User: Here is the target, the ascorbate-specific PTS system EIIA component from Sebaldella: MLTDYIKKEWIKLDTEAENWEEAIEKGANELLKDNVITKSYIEAMKKAVKDMGAYFVVTKNVALPHAKAEEGILKTGFGLVTLKDPVEFGNVDNDPVKYIFCLAIKSSNEHIEILKELSELLEDKEFFRLLDSEKDEGKIYTYLKNKKI

Here is the starting minibinder: MSEKEEAVEKVVRFFKRQIKKKSGASNPRQKKQYIKFFETFFDSDDEEDKEFMEFVYRELFEQ

Predicted starting complex, target first:
Amino acid sequence: MLTDYIKKEWIKLDTEAENWEEAIEKGANELLKDNVITKSYIEAMKKAVKDMGAYFVVTKNVALPHAKAEEGILKTGFGLVTLKDPVEFGNVDNDPVKYIFCLAIKSSNEHIEILKELSELLEDKEFFRLLDSEKDEGKIYTYLKNKKI
Amino acid sequence: MSEKEEAVEKVVRFFKRQIKKKSGASNPRQKKQYIKFFETFFDSDDEEDKEFMEFVYRELFEQ
């Protein structure tokens, strides 16, 4: 269940970011504040883009930033941030990015389950309609909690 | 057969659906991107993850 890995407090709608580095920082901020990840994890995600390009911009407007657990994951969880103004990450197929799911997955057996459930969510058109129209993070959390994936 | 194998198949199928096709050909840039995505996710020291990564390679490169 995705809701085992996200708290209401880790959802932030209409966040401002001027560039992809700030977008990653904003996407990770609530996880950082709640000791899910460390500052080194955030720096590792930014370094990954510099070294390997925007490989985690996986579908139109969506980024799934992540790095290796040894870079600074303390707990398994993910954050969800939407950007007020979409940002270019340098992915020619899927830019600009508006939706950021920052992933902190500590164990191998959680990798596949979270990716499977997330992949199903990413094809949920009602979910994205809600993200675009809603201003209350609690309603997004309730939607995720009621989803039977 | 296993729940993990079924989950991997569903995940790979999702990523394959994101690959744009022009004139019936898959986009090699996106294939390389998704291989990199999976490589940063899977633990190369875990035997089950290695098997899943081999499946990912076959599905994305051999298609």
């Amino acid at each position: 269940m995705l809701t085992d890995y996200i708290k209401k407090e880790w959802i932030k709608l209409d966040t401002e970011a001027e560039n992809w580095e700030e977008a990653i920082e904003k996407g990770a901020n609530e996880l950082l504040k709640d000791n899910v990840i460390t500052k080194s994890y955030i720096e590792a995600m930014k370094k990954a883009v510099k070294d390997m390009g925007a490989y985690f911009v996986v579908t139109k407007n969506v980024a799934l930033p992540h790095a290796k657990a040894e870079e600074g994951i303390l707990k398994t969880g993910f954050g969800l941030v939407t950007l007020k103004d979409p940002v270019e990450f340098g992915n020619v197929d899927n830019d600009p990015v508006k939706y950021i799911f920052c992933l902190a997955i500590k164990s191998s057996n959680e990798h596949i389950e979270i990716l499977k459930e997330l992949s199903e969510l990413l094809e949920d058109k009602e979910f994205f309609r809600l993200l675009d129209s809603e201003k209350d993070e609690g309603k997004i959390y309730t939607y995720l909690k009621n989803k039977k994936i | 057969m296993s729940e993990k194998e079924e989950a991997v198949e569903k995940v790979v199928r999702f990523f394959k659906r994101q690959i744009k096709k022009k004139s019936g050909a898959s986009n090699p840039r996106q294939k390389k991107q998704y291989i990199k995505f999976f490589e940063t996710f899977f633990d190369s020291d875990d035997e089950e993850d290695k098997e899943f990564m081999e499946f990912v390679y076959r599905e994305l490169f051999e298609q």

How does it sit?

Model: All structures and binding outcomes here are computed, not measured. The binder's first helix lies along the target helix bearing Ile112, Leu115 and Glu123. Its second runs past target Tyr55, Val58, His66 and Asp93, and its third reaches target Ser108 and Ile112. Each mutant is compared with the baseline, the best design so far.

User: Gain, loss or no change from Lys20 to Asn, Arg29 to Ile, Phe41 to His and Asp43 to Thr?

Model: A predicted loss. In the second helix, His41 hydrogen-bonds to target His66 but gives up phenylalanine's greasy contacts with target Leu103, Ile105 and Leu115. Ile29 also forfeits a salt bridge to target Asp93, so either could be responsible.

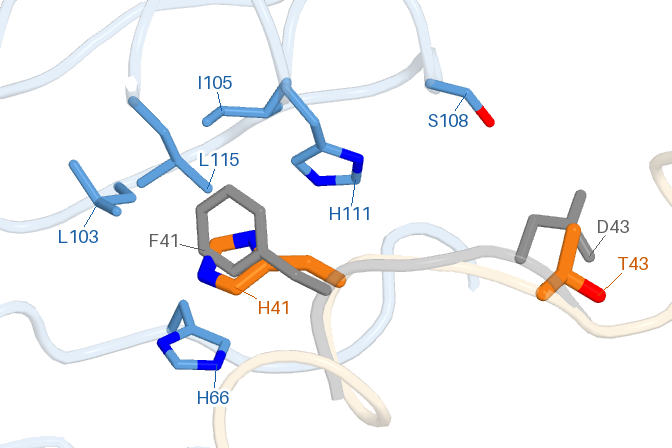
Phe41 to His and Asp43 to Thr near target His66, Ser108 and Leu115, with old side chains gray, new ones orange and target residues blue. These views use one predicted model apiece and draw its polar contacts as dashes; the text goes by what most predictions agree on, which may be fewer bonds.

User: Is Phe37 to Pro with Asp43 to Asn bad news for binding?

Model: Yes, very bad news in the prediction, which finds no reliable docked arrangement. Binder Phe37 nestles among target Tyr55, Phe56, Val58, Leu64, His66 and Leu115, whereas Asp43 has no lasting partner. Proline probably both empties that pocket and disrupts the second helix.

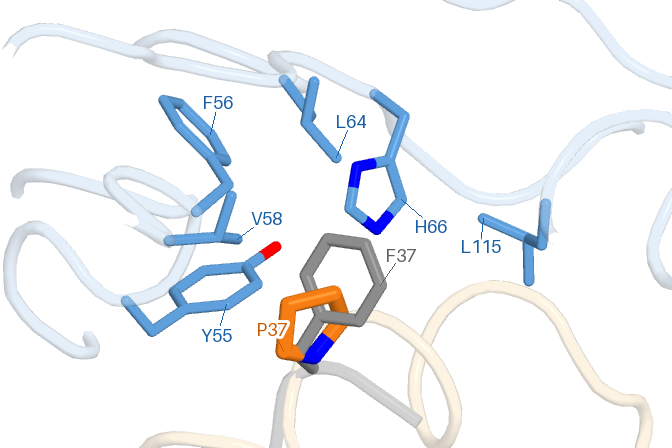
Phe37 to Pro by target Phe56, Val58 and Leu64.

User: What happens with Phe37 to Thr and Asp43 to Thr?

Model: Predicted binding goes down. Thr37 hydrogen-bonds to the backbone of target Tyr55 but loses the ring's hydrophobic contacts. Position 43 stays unengaged, which points to the underfilled pocket.

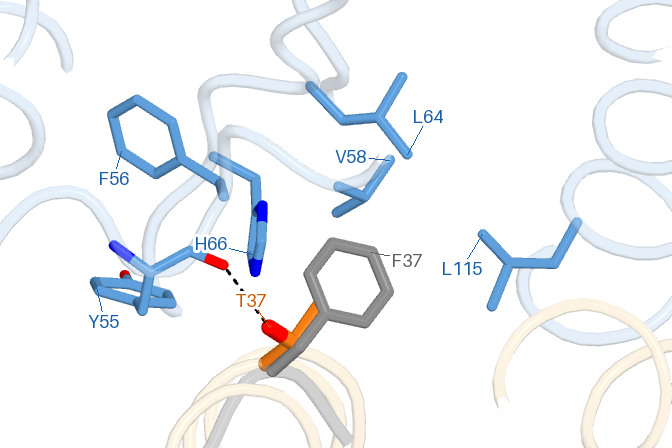
Phe37 to Thr by target Tyr55, Val58 and Leu115.

User: I'm tempted to drop Phe38 to Asn, Phe41 to Leu, Asp43 to Gln and Asp46 to Glu. Would I miss a better binder?

Model: No, it is predicted to bind about the same. Leu41 keeps target His66, His111 and Leu115, though not Leu103 or Ile105, and position 38 only grazes target Leu115 either way. In the loop, Gln43 meets target Lys68 and Glu46 hydrogen-bonds to target Ser108. Small gains and losses may cancel.

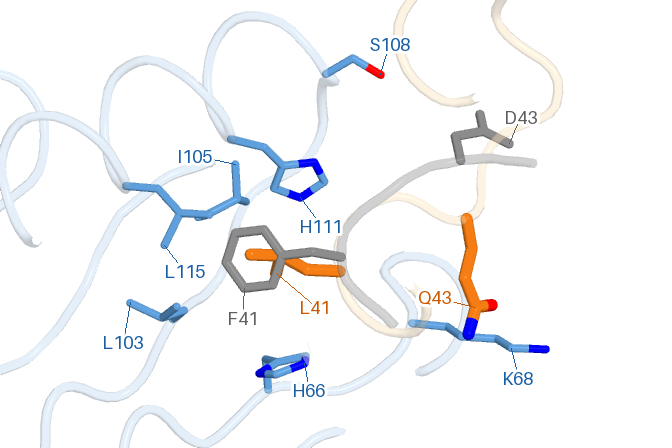
Phe41 to Leu and Asp43 to Gln near target His66, Lys68 and His111.

User: True or false: Val11 to Leu, Phe14 to Asn, Arg29 to Lys and Phe37 to Met together weaken binding.

Model: True, and greatly, by the prediction, with no dependable binding mode left. In the baseline's first helix, Val11 touches target Leu115 and Lys116, and Phe14 covers target Ser119, Leu122 and Glu123. Removing the rings at both 14 and 37 plausibly costs too much hydrophobic contact, but no replacement is isolated.

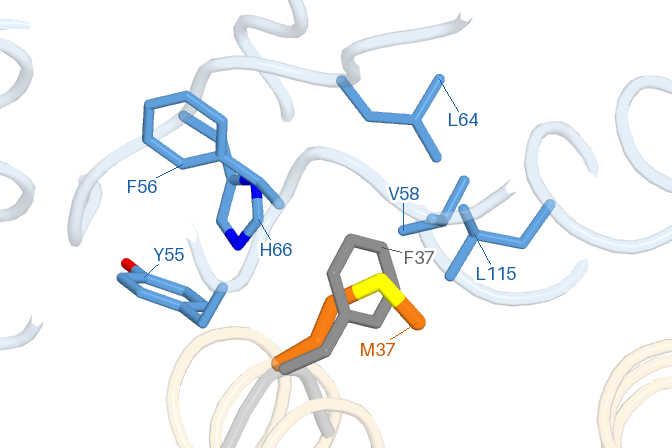
Phe37 to Met by target Phe56, Leu64 and His66.

User: Phe14 to Ile plus Lys20 to Arg: good idea or bad?

Model: Bad idea; predicted binding drops. The shorter, branched Ile14 no longer reaches target Leu122, and nearby binder Gln18 loses its hydrogen bond to target Thr59. Lys20 only brushes target Asp93 in the baseline, so the missing ring seems the likelier cause.

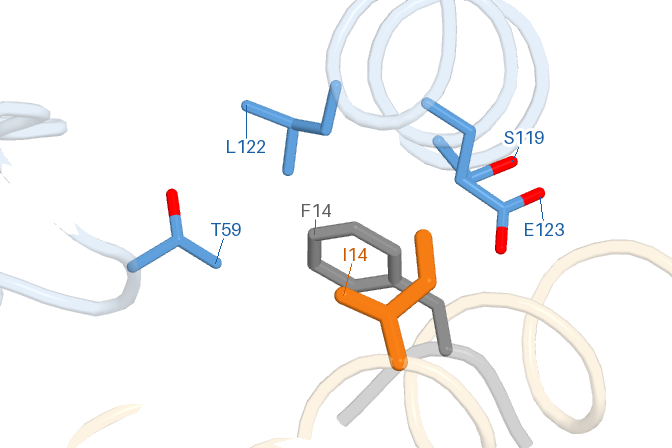
Phe14 to Ile by target Ser119, Leu122 and Glu123.

User: Gain, loss or no change from Gln33 to Asn and Phe42 to Leu?

Model: A predicted gain, making this the baseline. Asn33 still touches target Tyr55, though it drops glutamine's hydrogen bonds to target Asn91 and the backbone of Tyr55 and Val57. In the loop, Leu42 trades target Ile112 for His111 and makes a backbone hydrogen bond with target Lys68. Binder Phe37 gains one with target His66. The second helix may seat better, but neither replacement can claim sole credit.

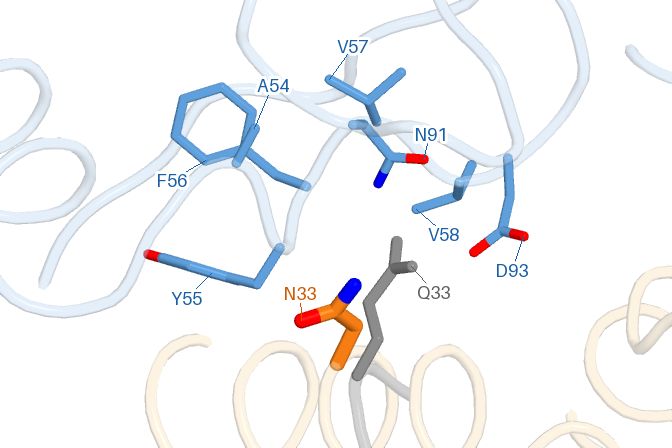
Gln33 to Asn by target Tyr55, Val57 and Asn91.

User: Are Lys4 to Ser, Lys10 to Gln, Tyr34 to Ile and Phe41 to His bad news together?

Model: Yes, the predicted decline is large. Ile34 abandons tyrosine's contact and backbone hydrogen bond with target Val58, His41 loses target Leu103 and Leu115, and Ser4 loses a hydrogen bond to target Asn109. Gln10's new bonds to target Lys116 and Glu120 apparently cannot compensate.

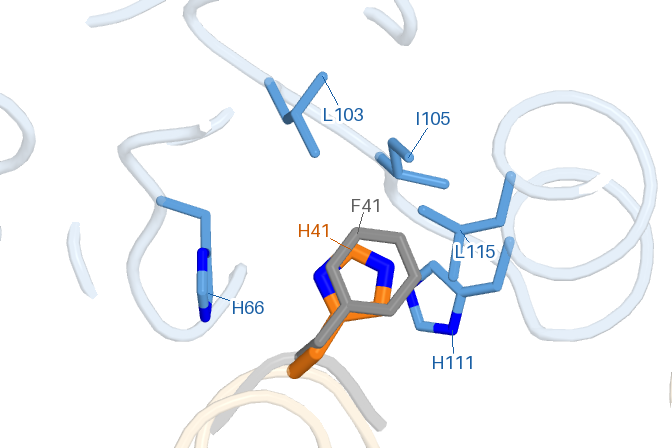
Phe41 to His by target Leu103, His111 and Leu115.

User: What happens with Val8 to Ser, Lys36 to Arg, Phe41 to Leu and Asp46 to Asn?

Model: Predicted binding goes up, and all these replacements join the baseline. Arg36 keeps lysine's hydrogen bond to the backbone of target Met52 and also rests against that residue. Leu41 retains target His66, His111 and Leu115, while binder Thr40 now hydrogen-bonds to target Tyr55 and His66. Ser8 and Asn46 loosen their hold on target Ile112 and Ser108, respectively. Leu41 also appears in the earlier neutral mutant, so the gain may depend on the combination.

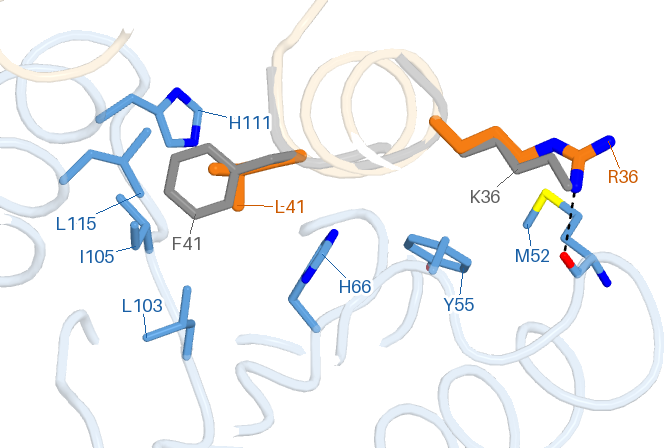
Phe41 to Leu and Lys36 to Arg near target Met52, Tyr55 and His111.

User: Would dropping Tyr34 to Phe, Thr40 to Val, Asn46 to Val and Asp49 to Leu mean missing a better binder?

Model: No, drop it; predicted binding falls steeply. Phe34 loses the hydrogen bond to target Val58, Val40 those to target Tyr55 and His66, and Leu49, in the third helix, those to target Ser108 and His111. All still touch the target, suggesting that greasy contact cannot substitute for these polar bonds.

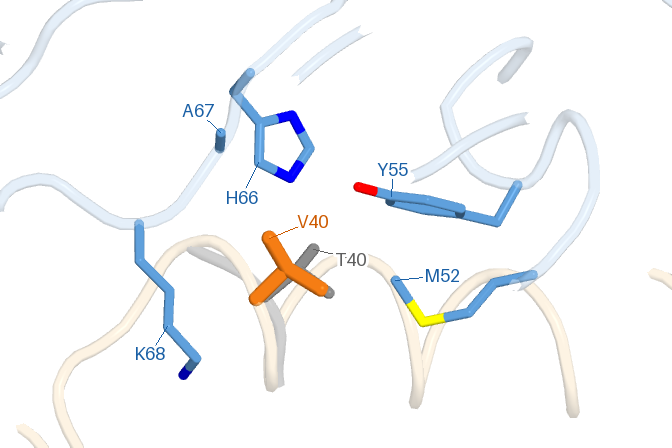
Thr40 to Val by target Met52, Tyr55 and His66.

User: True or false: Lys20 to Asn, Arg29 to Asp, Glu39 to Asp and Asp49 to Ala leave binding weaker.

Model: True, far weaker as modelled. Asn20 and Asp29 both let go of target Asp93, and the latter puts a negative charge where a salt bridge was. Ala49 loses target Ser108 and His111. Asp39 keeps its backbone bond with target Lys68, making it the least suspect.

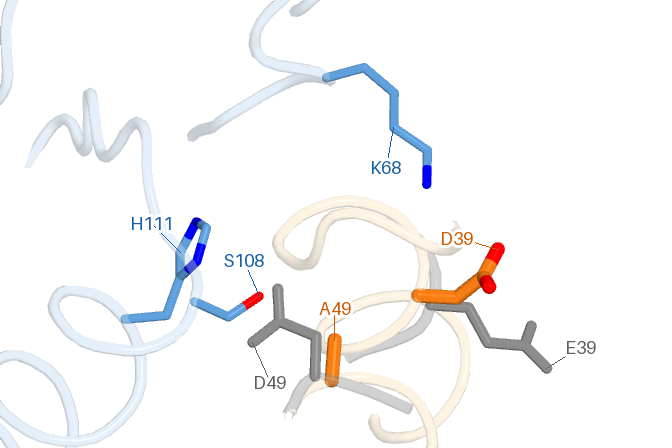
Asp49 to Ala and Glu39 to Asp near target Lys68, Ser108 and His111.

User: Lys4 to Tyr, Lys20 to Ala, Leu41 to Arg and Glu48 to Tyr: good idea or bad?

Model: Bad idea, with a large predicted drop. Arg41 hydrogen-bonds to target His111 but loses Leu115 and brings charge into a largely hydrophobic site, probably at a cost. Ala20 releases the backbone of target Asp93, while Tyr4 gains target Ile112 and Tyr48 leaves it.

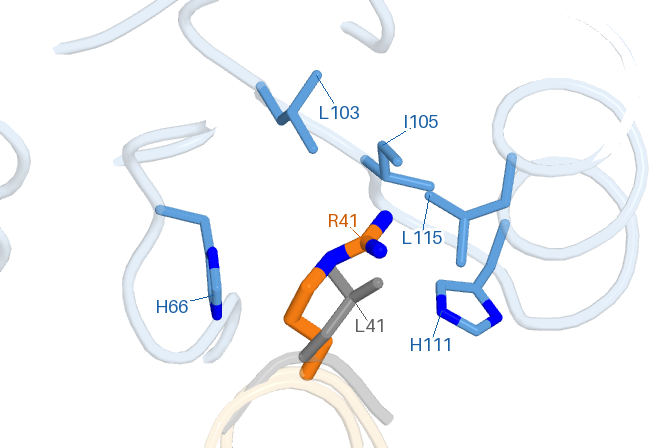
Leu41 to Arg by target Ile105, His111 and Leu115.

User: Gain, loss or no change from Lys22 to Phe and Asp49 to Asn?

Model: A predicted loss. Asn49 is about aspartate's size, yet loses the hydrogen bonds to target Ser108 and His111, suggesting that the carboxylate matters. The loop changes too: Phe22 comes to lie against target Asp93, and binder Asn27 loses its bond there.

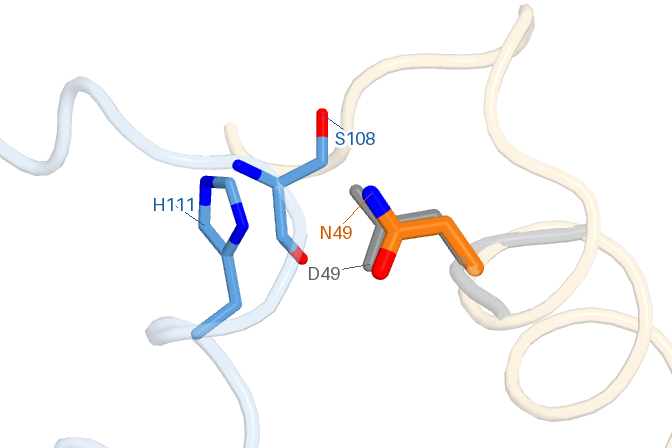
Asp49 to Asn by target Ser108 and His111.

User: Is it bad news to combine Gln30 to Ile, Asn33 to Asp, Leu42 to Phe and Asp49 to Asn?

Model: Yes, modelled binding weakens. Asp33 hydrogen-bonds to target Asn91 but sits near the similarly charged target Asp93, which Ile30 scarcely reaches. Phe42 adds target Ile112 and Leu115 while losing the backbone bond with Lys68. Asn49 again lacks its hydrogen bonds.

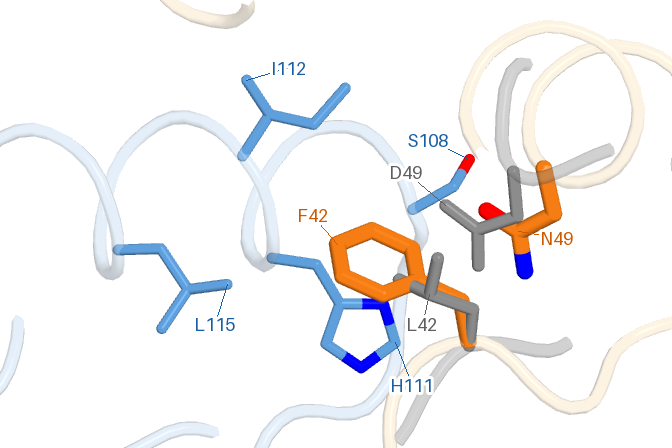
Leu42 to Phe and Asp49 to Asn near target Ser108, His111 and Ile112.

User: What happens with Gln30 to Ala, Asn33 to Asp, Leu41 to Phe and Asp49 to Asn?

Model: Predicted binding goes far down. Phe41 regains target Leu103 and Ile105, but Ala30 mostly loses target Asp93, and Asn49 only skims target Ser108 and His111. The contacts don't explain why this fall is steeper than the previous one.

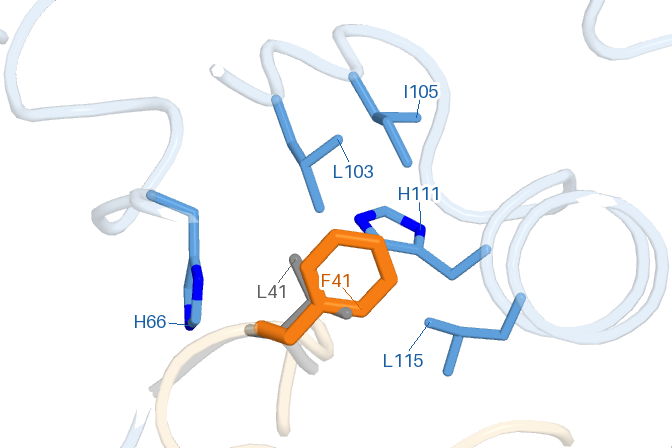
Leu41 to Phe by target Leu103, Ile105 and Leu115.

User: Would I miss a better binder by dropping Lys10 to Pro, Phe37 to Met, Thr40 to Ile and Leu42 to Ile?

Model: No, it is expected to bind much worse. Met37 loses target Phe56, Leu64 and Leu115. Ile40 touches more of the target but lacks threonine's hydroxyl for bonding, and Ile42 loses the backbone bond with target Lys68. Pro10 may also distort the first helix.

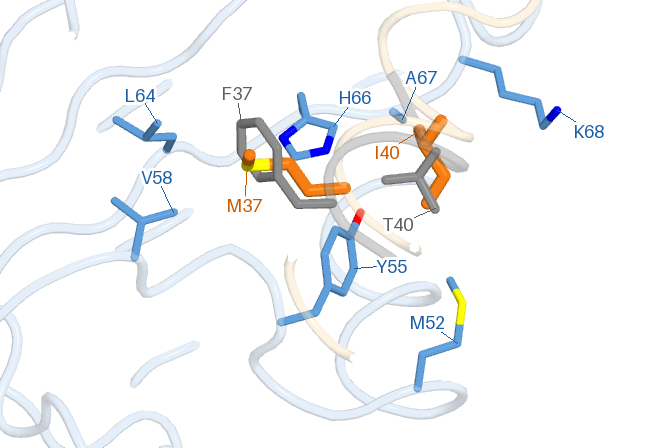
Phe37 to Met and Thr40 to Ile near target Tyr55, Leu64 and His66.

User: Which design is best overall?

Model: The one combining Val8 to Ser, Gln33 to Asn, Lys36 to Arg, Phe41 to Leu, Phe42 to Leu and Asp46 to Asn. It is predicted to bind far better than the start, with a confidently modelled interface.

Its sequence is: MSEKEEASEKVVRFFKRQIKKKSGASNPRQKKNYIRFFETLLDSDNEEDKEFMEFVYRELFEQ

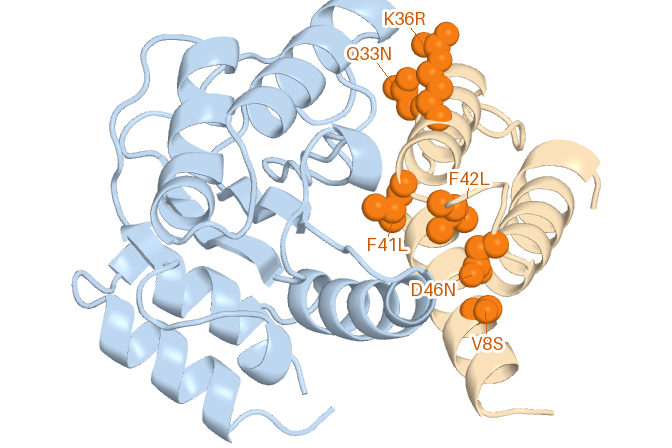
The final complex, with the target pale blue, the binder pale orange and side chains differing from the start as orange spheres.

User: What does this target want from a binder?

Model: Since replacements come in groups, these preferences are inferences. The predictions favor aromatic anchors: binder Phe37 among target Phe56, Val58, Leu64 and Leu115, and binder Phe14 over target Leu122. Position 41 suits a hydrophobic side chain, with leucine in the best design, alongside Asn33, Arg36 and Leu42.

Around that core, they favor specific polar partners: binder Tyr34 for the backbone of target Val58, Thr40 for target Tyr55 and His66, Asp49 for target Ser108 and His111, and Lys20 and Arg29 for target Asp93.

They argue against removing either anchor ring, putting histidine or arginine at 41, replacing Asp49, making Thr40 purely hydrophobic, placing acids near target Asp93, or introducing proline into the binding helices.